# Fitting a minibinder to a GrpB family protein

The starting design is a 65-residue minibinder with three helices, set against a largely helical surface of a GrpB family protein from the Terrabacteria group. The structures and binding effects here all come from computation, so they are plausible estimates rather than measurements.

Target: MAIEPYSERWARDFARLARRLRSVLGEHALRIDHIGSTAVPGLAAKDRIDVQVAVADLADANPLGGAGFVELGPVEDHRPPGSDTGSDDWQKRFFQTDEGERRGNVHVRVEGRANHRYALLFRDYLREHSAAAAAYAELKRRLAAELRDVRRYAEVKDPACDLIMVAAEEWAAATAWRPGPSDG

Starting design: MDEESDEYTKKIMKKMEKLWKKSKIEKPLLKVISNLLKIVIKKNSKSLRKSIEKFVDDMEDKFDV

Backbone model:
Amino acid sequence: MAIEPYSERWARDFARLARRLRSVLGEHALRIDHIGSTAVPGLAAKDRIDVQVAVADLADANPLGGAGFVELGPVEDHRPPGSDTGSDDWQKRFFQTDEGERRGNVHVRVEGRANHRYALLFRDYLREHSAAAAAYAELKRRLAAELRDVRRYAEVKDPACDLIMVAAEEWAAATAWRPGPSDG
Amino acid sequence: MDEESDEYTKKIMKKMEKLWKKSKIEKPLLKVISNLLKIVIKKNSKSLRKSIEKFVDDMEDKFDV
């Protein structure tokens, strides 16, 4: 999938998807947030909306299957180096919008776990650090052009994201960062 | 950029390049990764250096390097 220049429509596409998710999940969706590269204004990205839904329990995502979302899995998030090997912090459920619809990835994570925090802090850091965002976009462009194997792509991209997150955690401590209000 | 920060950056770069060598990363891609690393650690503090060293050690343990 090709990297495209930032599009102002990505925020509107997220908002539409978020309303659909809220309609299906109601109060079980504790937060619905625009994440990933399409959530960073000015950042080139694949034309696919990444959404994070925070829940109290992963079973709360069960209604999505009956609402036209396609579940892929079982899957788990990438575990950064040094993370606790027995931790549930990296469990998620993953859904995609159906074929023919606006392309969307729905990551369902338990509120307050490390993977939930990771996605929000990564996004917020890149929003505030345009040089880092531009370097990350160039890395993804080169990975997409030069690595056809999804496994090898992730093997390079995941450590790069983890490196960005080392800086993001220092920034979070220095600024007393907390996530803003839910996007959806 | 001070000389201590530059020397530290080079040290970390060498370790990360060794880790990515197993993925058979081509030179143009390595240059992009190196630029990202330089940008991320450009204004490094003593605490950031410790955090990056821990990250590199954890990476080396994970990949048995």
């Amino acid at each position: 999938m090709a990297i495209e220049p930032y599009s102002e429509r990505w925020a509107r596409d997220f908002a539409r998807l978020a309303r659909r998710l809220r309609s299906v999940l109601g109060e079980h969706a504790l937060r619905i947030d625009h994440i990933g590269s399409t959530a960073v204004p000015g950042l080139a990205a694949k034309d696919r909306i990444d959404v994070q839904v925070a829940v109290a329990d992963l079973a709360d995502a069960n209604p999505l299957g009956g609402a036209g979302f396609v579940e892929l899995g079982p899957v788990e998030d990438h575990r950064p180096p040094g993370s606790d090997t027995g931790s549930d912090d990296w469990q998620k459920r993953f859904f995609q919008t159906d074929e023919g619809e606006r392309r969307g990835n729905v990551h369902v994570r338990v509120e307050g776990r490390a993977n939930h925090r990771y996605a929000l802090l990564f996004r917020d850091y890149l929003r505030e650090h345009s040089a880092a965002a531009a370097a990350y976009a160039e890395l993804k462009r080169r990975l997409a052009a030069e690595l056809r194997d999804v496994r090898r792509y992730a093997e390079v991209k995941d450590p790069a994201c983890d490196l960005i997150m080392v800086a993001a955690e220092e920034w979070a401590a220095a600024t007393a960062w907390r996530p803003g209000p839910s996007d959806g | 950029m001070d000389e201590e920060s530059d020397e530290y950056t080079k040290k970390i770069m060498k370790k990360m390049e060794k880790l990515w060598k197993k993925s058979k990363i081509e030179k143009p891609l390595l240059k992009v990764i190196s630029n990202l690393l330089k940008i991320v650690i450009k204004k490094n503090s003593k605490s950031l250096r410790k955090s990056i060293e821990k990250f590199v050690d954890d990476m080396e343990d994970k990949f048995d390097v």

The binder's second helix lays L29, V32, I33, L36, L37, I39 and V40 along the target, from L143 and L139 across to A131, A132, L163 and I164. In its third helix, F55 rests against the target's P81, D162, L163 and V166, while S47 and S51 hydrogen-bond to the target's E170. In its first helix, W20 meets the target's P159.

Each design is compared with the baseline, the best design up to that point. Mutations always refer to the binder.

## Design 1: V40Q

Q: Is predicted binding increased, decreased or unchanged by V40Q?

A: Decreased. V40, in helix 2, sits against the target's L163 and I164, and with glutamine the model cannot place the binder reliably. A polar amide probably suits this greasy patch less well than a compact valine. The baseline stays.

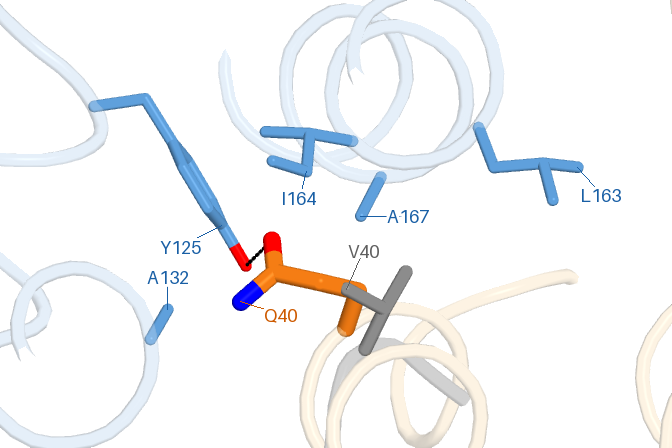
V40Q near the target's L163 and I164, with the old side chain gray, the new one orange and target residues blue. Dashes in these pictures mark polar contacts in a single prediction; only those that persist from model to model count as bonds in the text.

## Design 2: M16F

Q: Is the M16F variant predicted to hold onto the target as well as before?

A: Yes, and even better. M16, in helix 1, has no consistent target contact, and phenylalanine only grazes the target's L163. Elsewhere, binder L29 gains target L147 and binder L36 gains target A160, while I33 loses target L139, and S23 and K62 lose hydrogen bonds. The ring may help indirectly by adjusting how the helices sit. M16F joins the baseline.

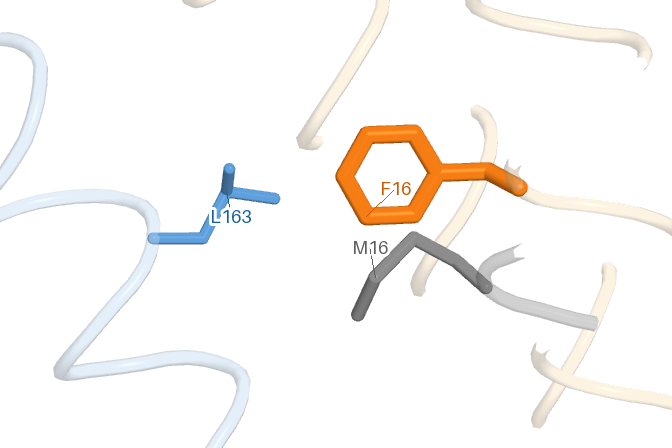
M16F beside the target's L163.

## Design 3: E26K and K43L

Q: Claim: the variant with E26K and K43L is a better predicted binder than the baseline. Agree or disagree?

A: Disagree; it is predicted to bind worse. In the baseline, loop residue E26 forms a salt bridge with the target's R152, which lysine would be expected to repel. K43, in the other loop, has no lasting target contact. The variant's placement is uncertain, the two effects cannot be separated, and neither mutation is kept.

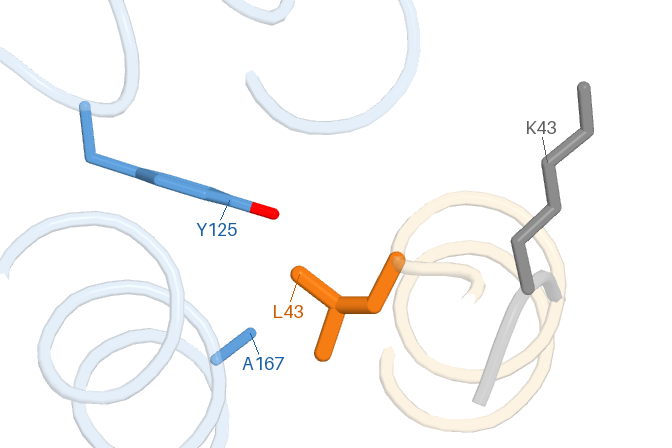
K43L near the target's Y125 and A167, with the variant overlaid on the baseline pose.

## Design 4: D58H

Q: May I ask whether D58H is bad news for predicted binding?

A: Yes, very bad news. D58, in helix 3, lies against P81 and G82 in a target loop. With histidine, no dependable binding position emerges. Its ring may be too bulky for this close approach to the target's backbone. The baseline keeps D58.

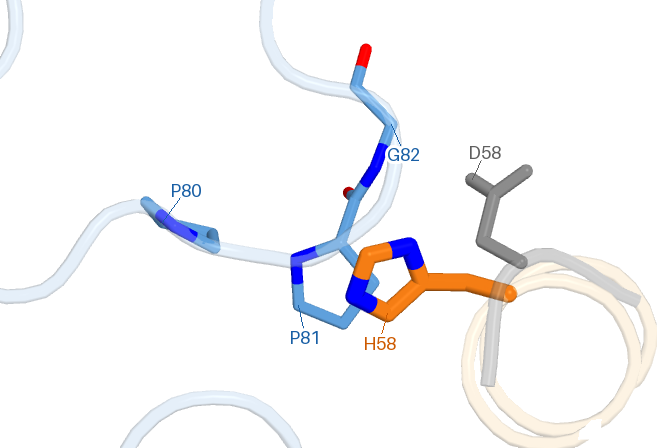
D58H by the target's P80, P81 and G82, with the variant overlaid on the baseline pose.

## Design 5: I39F and K62W

Q: Would I39F with K62W disrupt binding in the model?

A: Yes, severely. I39, in helix 2, covers the target's A131 and A132, while K62, in helix 3, brushes the target's H78 and R79. Large aromatic rings could crowd either site, but the model settles on no clear arrangement and neither mutation can be singled out. Both are dropped.

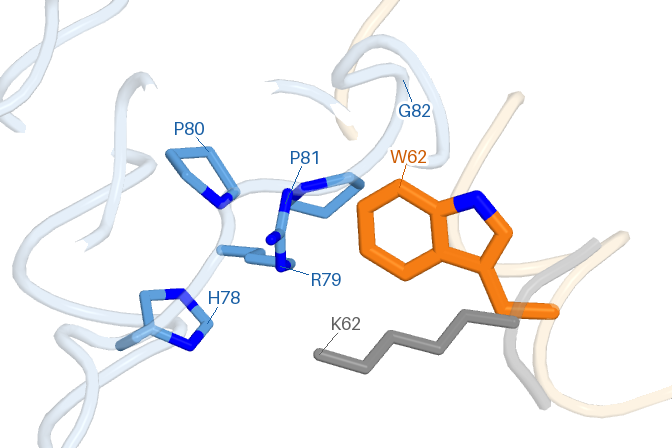
K62W by the target loop from H78 to G82, with the variant overlaid on the baseline pose.

## Design 6: P28H and K62N

Q: Do P28H and K62N together increase predicted binding, decrease it or leave it unchanged?

A: They decrease it sharply. P28, early in helix 2, only skims the target's R142 and E146, and K62 is similarly peripheral. Such light contacts do not explain why the variant lacks a reliable pose, though proline may help shape the start of its helix. The baseline stands.

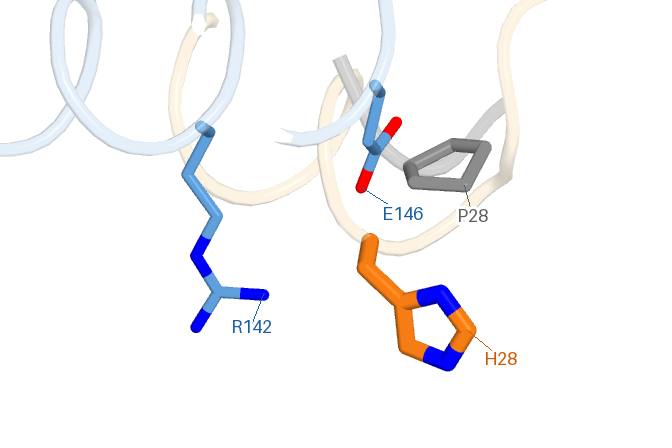
P28H near the target's R142 and E146.

## Design 7: E26R, L36V and S51N

Q: With E26R, L36V and S51N, is the binder expected to keep its grip?

A: No, its predicted grip is far weaker, and its position is uncertain. E26R puts a positive charge where the salt bridge to the target's R152 was. L36V shortens a helix 2 side chain that reaches the target's A135, A160 and I164. S51N alters a helix 3 residue in faint contact with the target's V166 and E170. Repulsion and lost packing are both plausible causes. None of these mutations is kept.

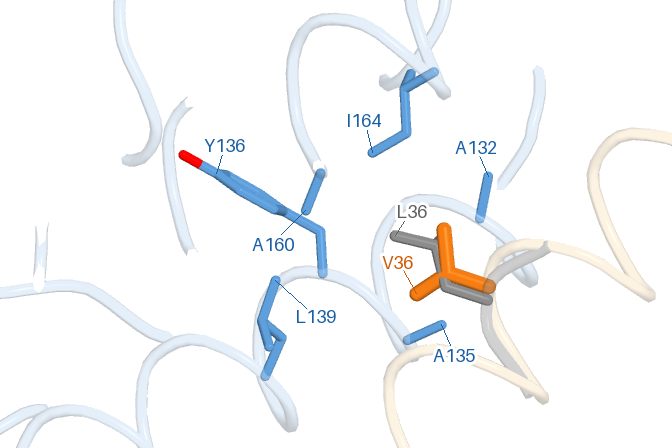
L36V among the target's A135, L139, A160 and I164.

## Design 8: I39L and L48M

Q: Claim: I39L with L48M improves predicted binding. Agree or disagree?

A: Disagree; the prediction is far worse. In the baseline, I39 meets the target's A131 and A132, and L48, in helix 3, meets the target's V166 and E170. Both replacements are hydrophobic, yet the model finds no trustworthy fit. Side-chain shape may matter at one or both sites. The baseline is unchanged.

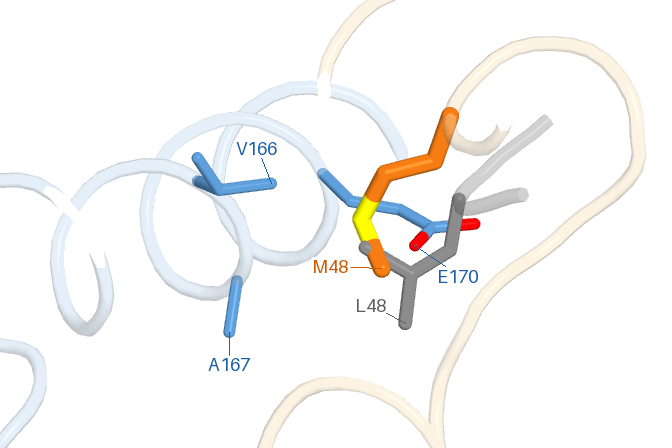
L48M beside the target's V166, A167 and E170.

## Design 9: S23I, L29I and S51K

Q: Are S23I, L29I and S51K together bad news for predicted binding?

A: No, they are very good news. At the end of helix 1, position 23 goes from no regular contact to a backbone hydrogen bond with the target's R152. In helix 2, I29 keeps the target's L143 and L147, adds E146, and gives up R142 and V156. In helix 3, K51 replaces a faint contact with a salt bridge to the target's E170, a natural partner for a long, positive side chain.

Binder W20 also gains target V156, and binder I52 gains target V166. The credit belongs to the set, and all three mutations enter the baseline.

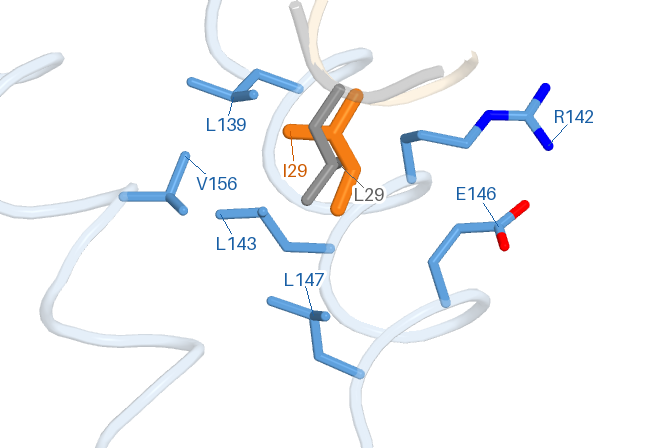
L29I among the target's R142, L143, E146, L147 and V156.

## Design 10: D58N and M59L

Q: Would D58N with M59L be expected to disrupt binding?

A: No, the pair enhances predicted binding. In helix 3, N58 keeps the target's P81 but leaves G82, and L59 meets the target's P159 as methionine did. Elsewhere, binder F55 gains target P159, and binder E26 now touches target R148 and hydrogen-bonds to its backbone.

Asparagine is close to aspartate in size, which suggests that histidine's trouble at position 58 was shape rather than lost charge. Neither mutation is tested alone, and both are carried forward.

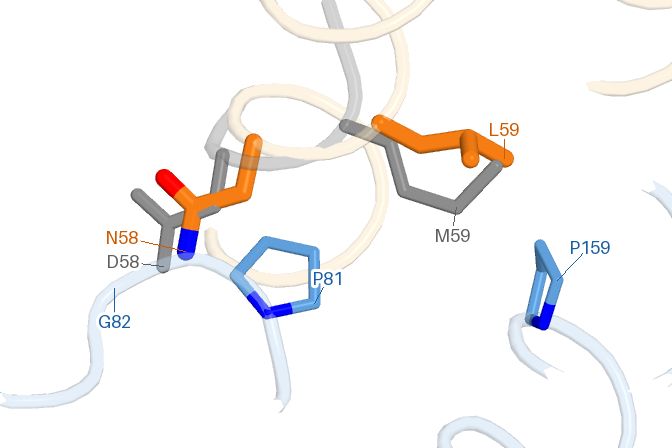
D58N and M59L near the target's P81, G82 and P159.

## Design 11: E26G, I39M and L48A

Q: How would you classify predicted binding after E26G, I39M and L48A: increased, decreased or unchanged?

A: Greatly decreased. G26 loses glutamate's contacts with the target's L147 and R148, M39 keeps target A131 but loses A132, and A48 no longer reaches target E170. The binder shifts: its S5 and Y8 find the target, while W20 and I25 leave target V156. Trimming side chains at opposite ends of the interface probably loosens the fit. The baseline remains.

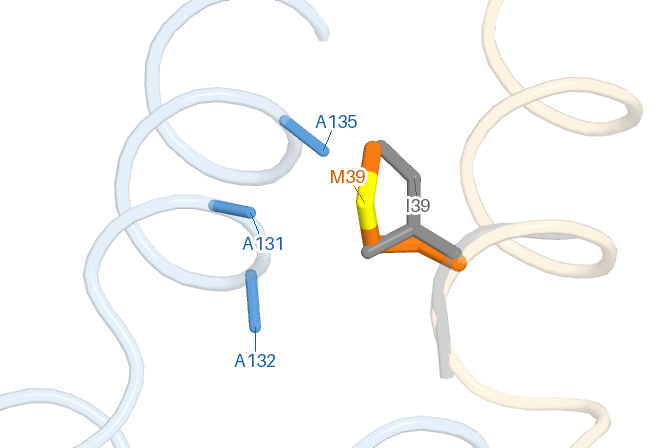
I39M near the target's A131, A132 and A135.

## Design 12: Y8F and V32A

Q: Does the variant with Y8F and V32A hold on as well as the baseline in the model?

A: Yes, about as well. Position 8, in helix 1, makes no sustained target contact with either ring. In helix 2, A32 still meets the target's L139 and R142, so valine's extra bulk seems dispensable. With no clear gain, neither mutation is adopted.

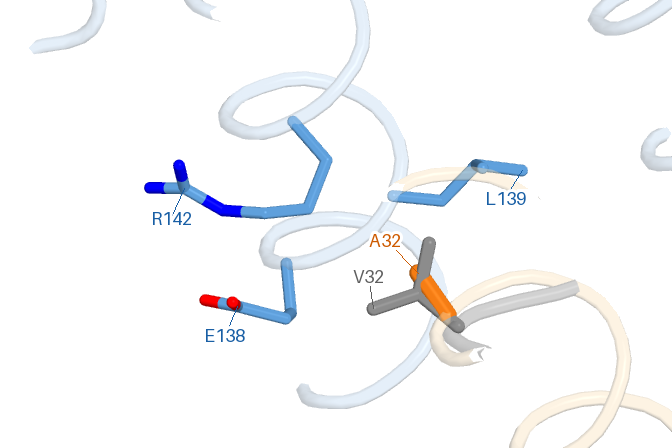
V32A beside the target's E138, L139 and R142.

## Design 13: K43L

Q: Claim: K43L alone gives a better predicted binder. Agree or disagree?

A: Disagree; it is predicted to bind far worse, with no dependable placement. K43 has no persistent target contact, so the contacts offer no explanation. A hydrophobic residue may unsettle this binder loop. K43 stays.

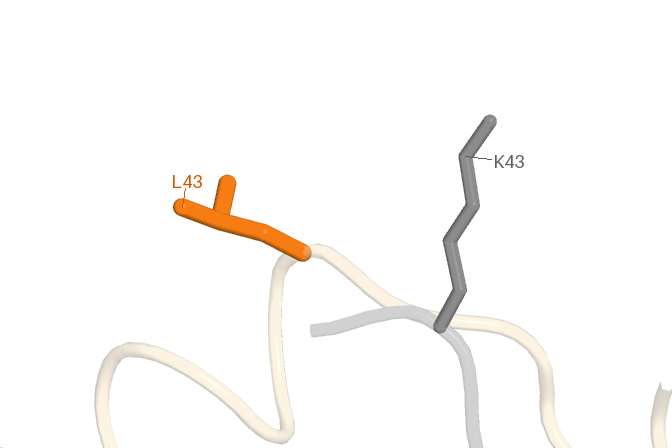
K43L, with the variant overlaid on the baseline pose and no target residue near enough to draw.

## Design 14: E26K

Q: Is E26K on its own bad news for predicted binding?

A: Yes, very much so. E26 lies against the target's L147 and R148 and hydrogen-bonds to the R148 backbone. Lysine gives these up and merely brushes the target's E146, while binder I33 and L36 lose target A160. Glutamate can accept a backbone hydrogen bond and complement nearby arginines, and lysine can do neither. That may also contribute to the losses with E26R and E26G. E26 stays.

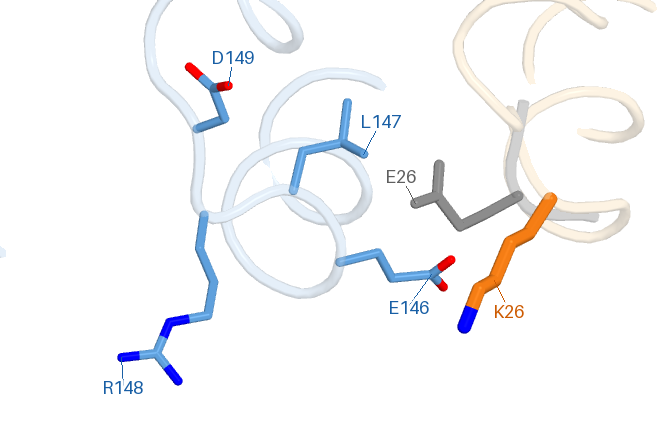
E26K near the target's E146, L147, R148 and D149.

## Design 15: K31D and F55Y

Q: Would K31D with F55Y disrupt predicted binding?

A: Yes, it is predicted to weaken. Position 31, in helix 2, has no stable target contact before or after. Y55 adds a hydrogen bond to the target's D162 and trades target P159 for P81, while binder E26 loses its hold on target L147 and R148. The new bond apparently does not offset the losses, though either mutation could be responsible. Neither is kept.

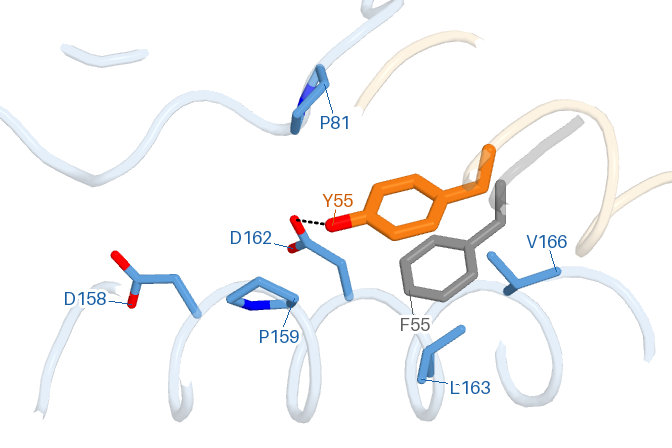
F55Y among the target's P81, P159, D162, L163 and V166.

## The best design overall

Design 10 is the best, carrying M16F, S23I, L29I, S51K, D58N and M59L. It is predicted to bind far better than the start, and the model is confident in its interface.

Final design: MDEESDEYTKKIMKKFEKLWKKIKIEKPILKVISNLLKIVIKKNSKSLRKKIEKFVDNLEDKFDV

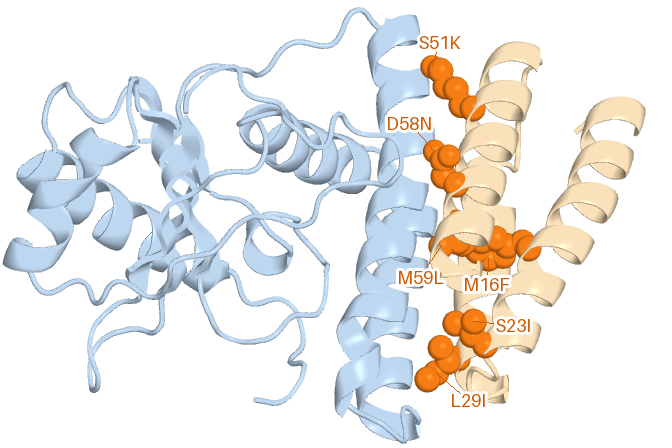
The final complex, with the target pale blue, the binder pale orange and the side chains that differ from the start as orange spheres.

## What this target wants from a binder

The predictions favor a hydrophobic face built from binder I29, I33, L36, L37, I39 and V40, covering the target from L147 and L143 to A131 and L163. Binder W20, F55 and L59 add nonpolar surface around target P159. Position 32 appears to accept a smaller side chain, and F16 helps with little direct contact.

At the edges, they favor glutamate at binder position 26 by target R148, and lysine at 51 facing target E170, alongside hydrogen bonds from binder S45 and S47. A compact polar residue at 58 suits the approach to target P81.

The clearest things to avoid, each predicted to weaken binding on its own, are glutamine at 40, histidine at 58, lysine at 26 and leucine at 43. Changes at 28, 36, 39, 48, 55 and 62 lose only in combinations, so the case against them is less certain.